The starting design was a 63-residue minibinder that sat against sporulation protein YqfC from Amphibacillus, pairing two of its strands with the target's strands and laying a helix across the target's sheet. All structures and binding effects described here were computed, and none was measured.

Target sequence: MRKLRSIFDKMKKTNASMLITSHLELPRITMIGDIHVYIENHHGIVRFTSTEIVLNISNGQLVIKGRGLVIKMLLTAEMLVEGKITSLEMNHRTDKNGVES

Starting design: PIELRARRSVEPGIGITTLDIIRGGGTLTIKIPPNPASPEQREQAKVFLARVRREHRAERAAQ

The predicted pose of the binder on its target:
């Protein structure tokens, strides 16, 4: 009884928090023209050059291509890229072949 | 099934595009045409980005 009640109470608060957390586990990208890209919920940098930035994301990678790329801001779960941005590529792995349909 | 998709900004005149990536499988490539943004658009973008950053931090602080 006590464990079940505690689970229900946590589910009420956690349901809203889990929805926010699930949404926050996915990357969100805001582009301004072709000069700024702001990335939320990245999982770290794999590679950085003036023409390519590769980030880990949930179950995949995000590749930013361009020229004169610089990282203006880098924090745990946010990054701001500036330069001339020409493309974004996201590679996202399906969790299971038989489940994804 | 989960698909990758992107949504562009409702305000295209200020040169801002927001991509809401939902979960999905495979590879998604988005080519970005030249759009250098005017000095006025760049200034408006700074204000917009500051709001986006505040919202991001508020969302993470609620965890």
């Amino acid at each position: 009884m006590r464990k079940l009640r505690s689970i229900f109470d946590k589910m009420k608060k956690t349901n809203a928090s889990m929805l926010i957390t699930s949404h926050l586990e996915l990357p969100r990208i805001t582009m301004i023209g072709d000069i700024h890209v702001y990335i939320e919920n990245h999982h770290g940098i794999v590679r950085f050059t003036s023409t390519e930035i590769v980030l880990n994301i949930s179950n995949g990678q995000l590749v930013i291509k361009g020229r004169g790329l610089v990282i203006k801001m880098l924090l745990t779960a946010e990054m701001l890229v500036e330069g001339k941005i020409t493309s974004l590529e996201m590679n996202h792995r399906t969790d299971k072949n038989g489940v994804e349909s | 099934p989960i698909e990758l998709r992107a949504r562009r900004s409702v305000e295209p005149g200020i040169g801002i595009t927001t991509l809401d990536i939902i979960r999905g499988g495979g590879t998604l490539t988005i080519k970005i045409p030249p759009n250098p943004a005017s000095p006025e658009q760049r200034e408006q973008a700074k204000v917009f980005l500051a709001r986006v950053r505040r919202e991001h931090r508020a969302e993470r602080a609620a965890q």

The binder's second strand made backbone hydrogen bonds with target I29 and M31, and its third with target L88 and M90. Its helix ran from target I35, past Y38, toward the charged R28, E40 and E78. This design served as the first running best.

The first candidate, L19→K, replaced a second-strand leucine that paired with the backbone of target I29 and rested against M31. Of the two designs, the running best was by far the better predicted binder. The variant could not be placed reliably on the target, perhaps because a charge was poorly tolerated beside the nonpolar methionine.

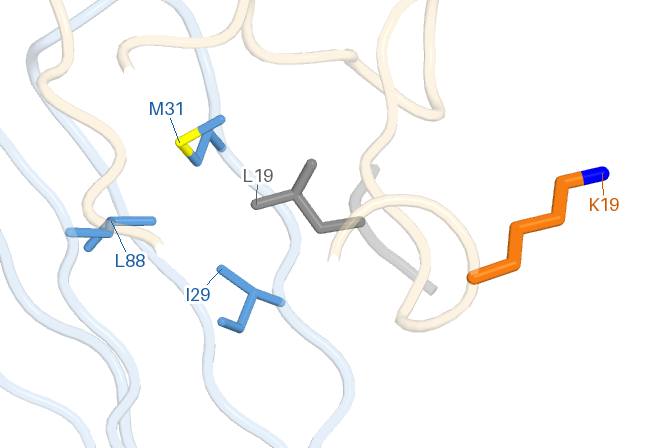
L19→K laid onto the earlier pose, with the old side chain gray, the new one orange and target I29, M31 and L88 blue. Dashes in these pictures mark polar contacts in a single prediction; only those that persist from model to model count as bonds in the text.

In the binder's first strand, L4→K altered a leucine that lay against target M90. So changed, the binder was expected to bind about as strongly, and the change was not kept. The lysine made no lasting target contact, while binder I21 gained a backbone hydrogen bond to target P27, which may have offset the lost packing.

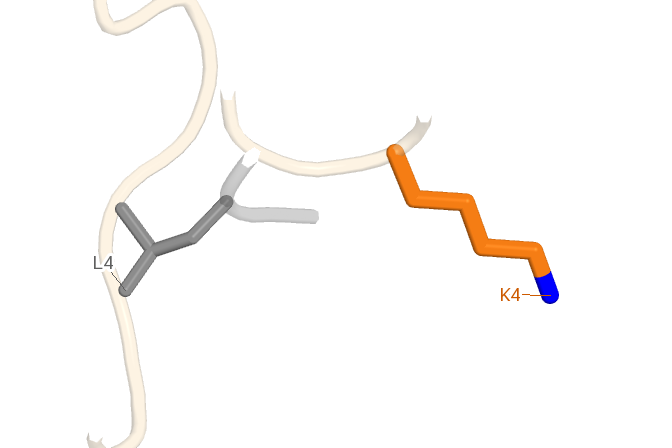
L4→K, with the old binder laid onto the new pose.

G15→R gave a side chain to a loop glycine whose backbone bonded to that of target G33. The modelled hold on the target became far tighter, making this the running best. Arginine kept only the same bond, but the pose shifted: among other rearrangements, binder V52 met target T30, and binder H56 traded packing against target A77 and E78 for R28. The benefit was possibly indirect, arising from a less flexible loop.

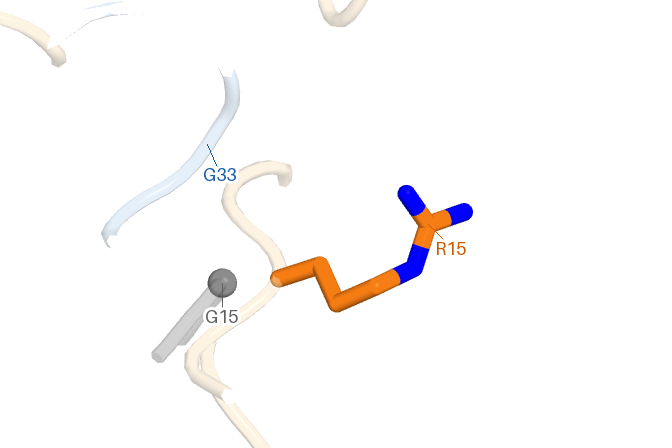
G15→R beside target G33.

R15→N then exchanged that arginine, still bonded to target G33, for a shorter, neutral residue. The computed verdict was impairment, so arginine stayed. The backbone bond survived and binder I14 gained contact with target G33, leaving the preference for arginine unexplained.

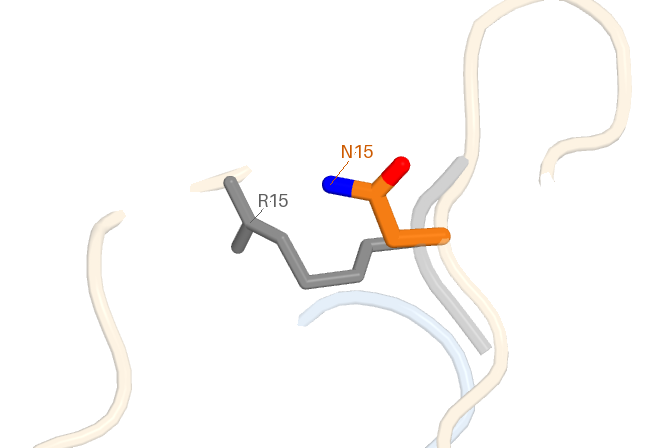
R15→N in the binder's loop.

On the helix, V52→H replaced a valine nestled against target T30 and Y38. The predicted affinity trailed that of the running best by a wide margin. Histidine retained target Y38 and hydrogen-bonded to E40, but left T30, and binder R60 lost a salt bridge to target E40. A larger, polar ring probably fitted poorly here.

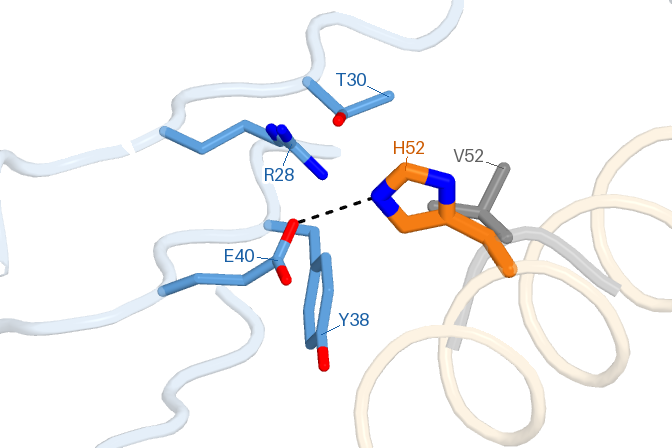
V52→H near target R28, T30, Y38 and E40, with the old binder laid onto the new pose.

I30→M concerned a third-strand isoleucine that paired with the backbone of target L88 and touched M90. It was predicted to leave binding essentially unchanged and was not adopted. Methionine preserved only the backbone bond, suggesting that this particular side-chain contact contributed little.

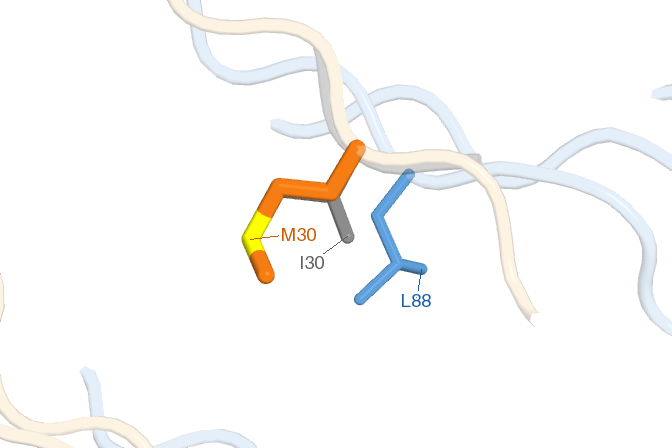
I30→M beside target L88, with the old binder laid onto the new pose.

The helix candidate H56→Q removed a histidine that lay against target R28 and E40 and hydrogen-bonded to the latter. Between this variant and the running best, the prediction strongly favored the running best. Glutamine still touched target E40 but lost the hydrogen bond and R28, and binder V52 parted from target T30. The ring seemed to combine packing and bonding in a way the flexible amide could not.

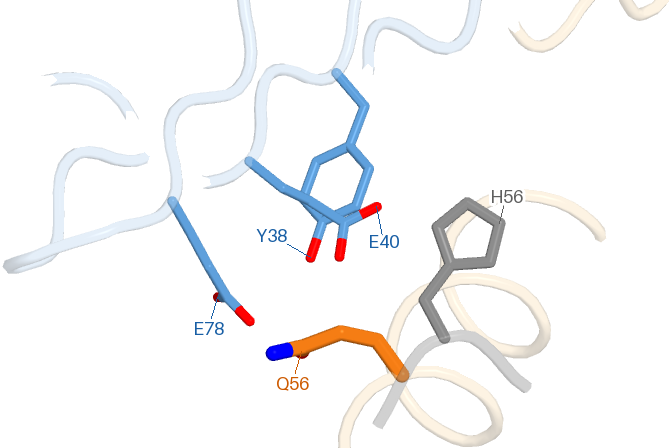
H56→Q near target Y38, E40 and E78, with the old binder laid onto the new pose.

P34→R changed a loop proline that only grazed target D34. With this change, the binder was expected to bind far less strongly. No dependable pose emerged, so contacts offered no explanation. Proline's rigidity may have shaped the loop carrying binder I32 and N35, both of which met the target.

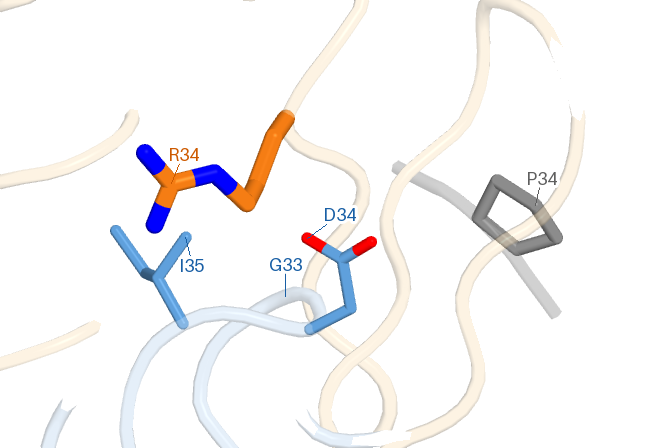
P34→R laid onto the earlier pose, near target G33, D34 and I35.

In the second strand, T17→W enlarged a threonine that both touched target M31 and paired with its backbone. The modelled hold loosened. Tryptophan kept both interactions, so the cause was unclear, although a β-branched residue such as threonine may have supported the strand better.

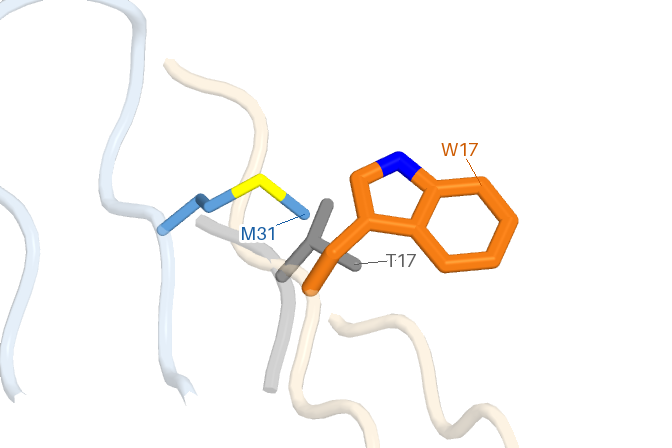
T17→W beside target M31.

L19→Y returned to the leucine that bonded to target I29 and leaned on M31. The computed verdict was improvement, and the change joined R15 in the running best. Tyrosine kept the backbone bond, yet neither it nor binder T17 now packed against target M31. The contacts did not account for the gain, though tyrosine's suitability for strands may have helped.

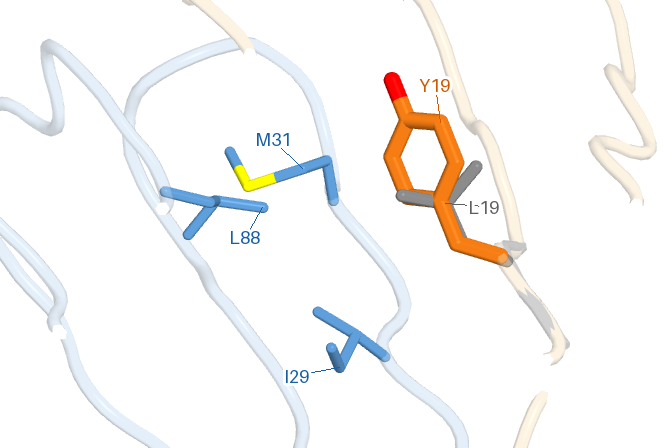
L19→Y among target I29, M31 and L88.

Near the binder's amino terminus, I2→K replaced an isoleucine resting on target M90 and H92. The predicted affinity fell short of that of the running best. Lysine merely brushed both residues, and binder L4 also lost target M90, suggesting that this patch was better covered by a nonpolar side chain at position 2.

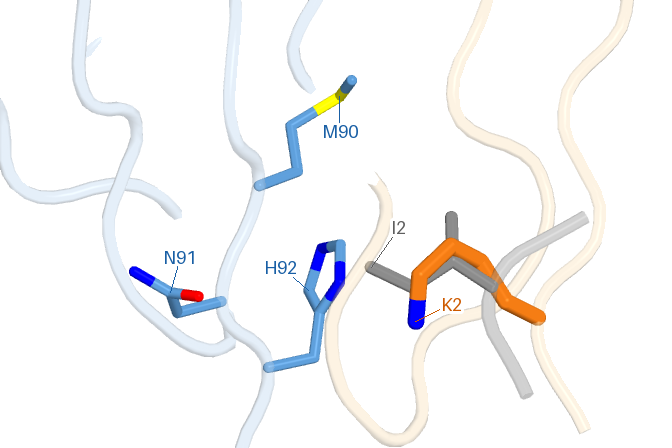
I2→K near target M90, N91 and H92.

At the opposite terminus, Q63→Y altered a glutamine that had no persistent target contact in the running best. The change was predicted to weaken binding. Tyrosine formed a hydrogen bond to the backbone of target I20, and nothing in the contacts explained why the candidate nevertheless fared worse.

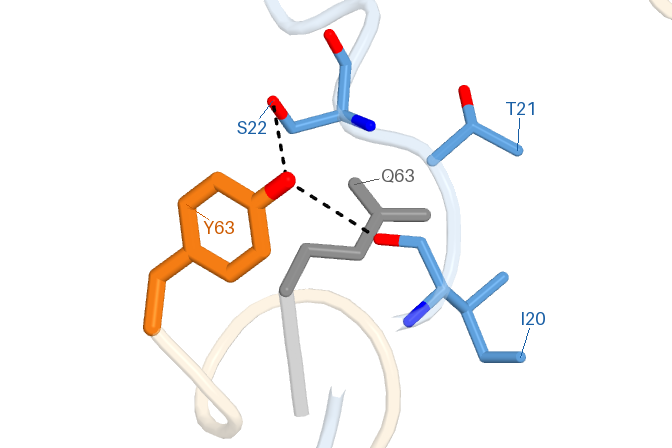
Q63→Y near target I20, T21 and S22, with the old binder laid onto the new pose.

R53→Q neutralized a helix arginine that lay along target Y38 and M73 and formed a salt bridge with E78. Of the two designs, the better predicted binder was the running best. Glutamine reached only target Y38, while binder L49 exchanged target Y38 for H36. Both the length and the charge of arginine probably mattered.

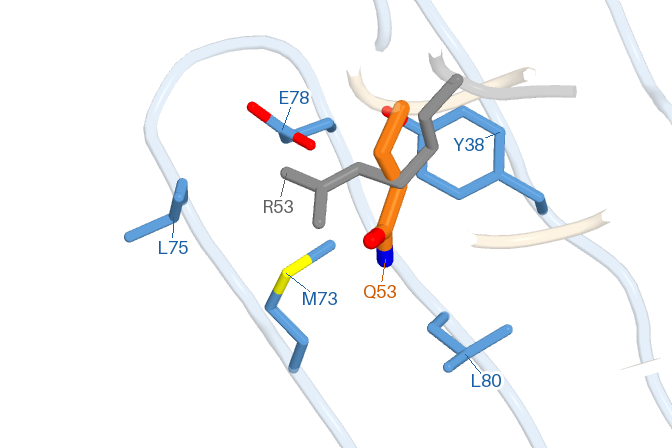
R53→Q among target Y38, M73, L75, E78 and L80.

I21→Y placed an aromatic ring in the second strand, where isoleucine had touched target P27, M90 and H92. The resulting binder was expected to bind more strongly and became the running best. Tyrosine kept all three partners, added target L26 and hydrogen-bonded to H92, as did the backbone of binder G24. Its greater reach and hydroxyl group likely outweighed a lost contact between binder I30 and target M90.

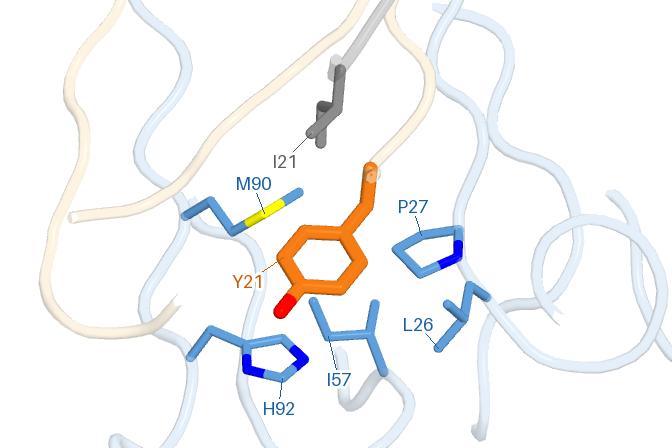
I21→Y among target L26, P27, I57, M90 and H92.

L49→K introduced a charge at a helix leucine seated on target I32, Y38 and L80. The modelled hold became much looser. Lysine retained only target L80, and the salt bridges from binder R53 and R60 to target E78 and E40 disappeared. A charge on this hydrophobic patch plausibly unsettled much of the helix.

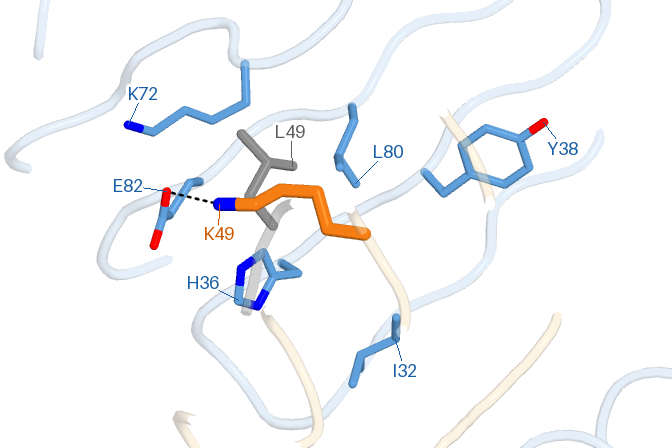
L49→K among target I32, H36, Y38, K72, L80 and E82.

Y19→F removed the hydroxyl from the binder tyrosine paired with target I29. The computed verdict was no appreciable change, and tyrosine was retained. Phenylalanine kept the backbone bond and gained contact with target L88. The earlier advantage over leucine therefore appeared to come from the ring rather than the hydroxyl.

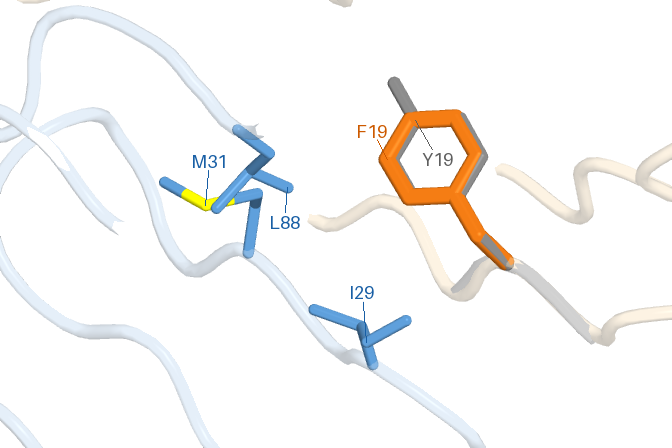
Y19→F among target I29, M31 and L88.

V52→N substituted a similarly sized amide for the helix valine on target T30 and Y38. Its predicted affinity lay far below that of the running best. Asparagine found no stable partner, and binder E59 and R60 lost their salt bridges to target R28 and E40. Taken with the histidine variant, this pointed to a need for nonpolar packing, since small size alone did not suffice.

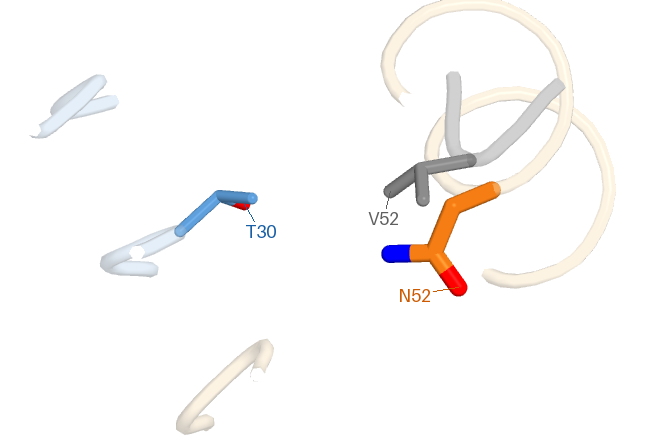
V52→N beside target T30, with the old binder laid onto the new pose.

E59→D shortened the helix glutamate that formed a salt bridge with target R28. The calculation predicted weaker binding. Aspartate scarcely reached the arginine, presumably because it carried the same charge on a side chain one methylene shorter.

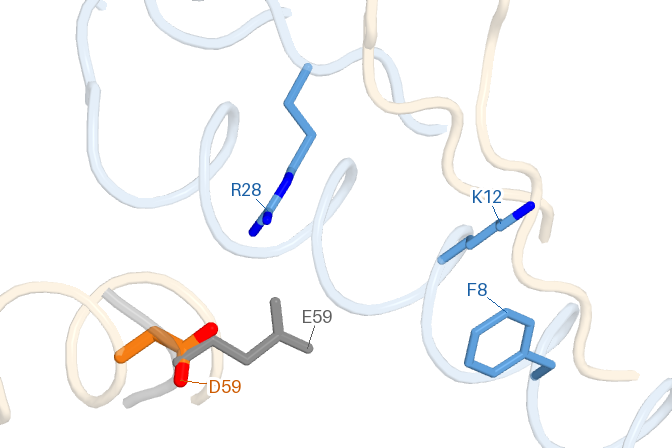
E59→D near target F8, K12 and R28.

The best design overall thus carried G15→R + L19→Y + I21→Y. Its interface was modelled with confidence, and it was predicted to bind far better than the starting design.

Final design: PIELRARRSVEPGIRITTYDYIRGGGTLTIKIPPNPASPEQREQAKVFLARVRREHRAERAAQ

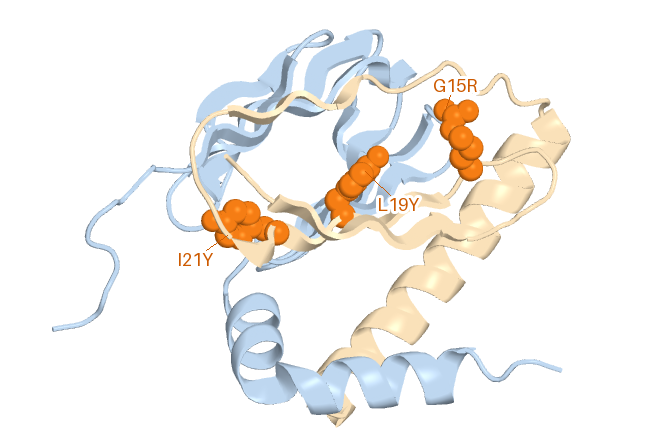
The final complex, with the target pale blue, the binder pale orange and the side chains that differ from the start as orange spheres.

Against this target, the predictions favored a binder that paired with the target's strands through its backbone and carried arginine at loop position 15, an aromatic ring at 19, and tyrosine at 21 reaching target H92. Along the binder's helix they favored nonpolar L49 and V52 around target Y38, followed by R53 for target E78, H56 for target R28 and E40, and E59 for target R28. Binder positions 4 and 30 tolerated the one substitution each received. The predictions disfavored lysine at binder positions 2, 19 and 49, polar residues at 52, glutamine at 56 and shorter side chains at 53 and 59, and they preferred the binder's T17, P34 and Q63 to the larger residues tried in their place.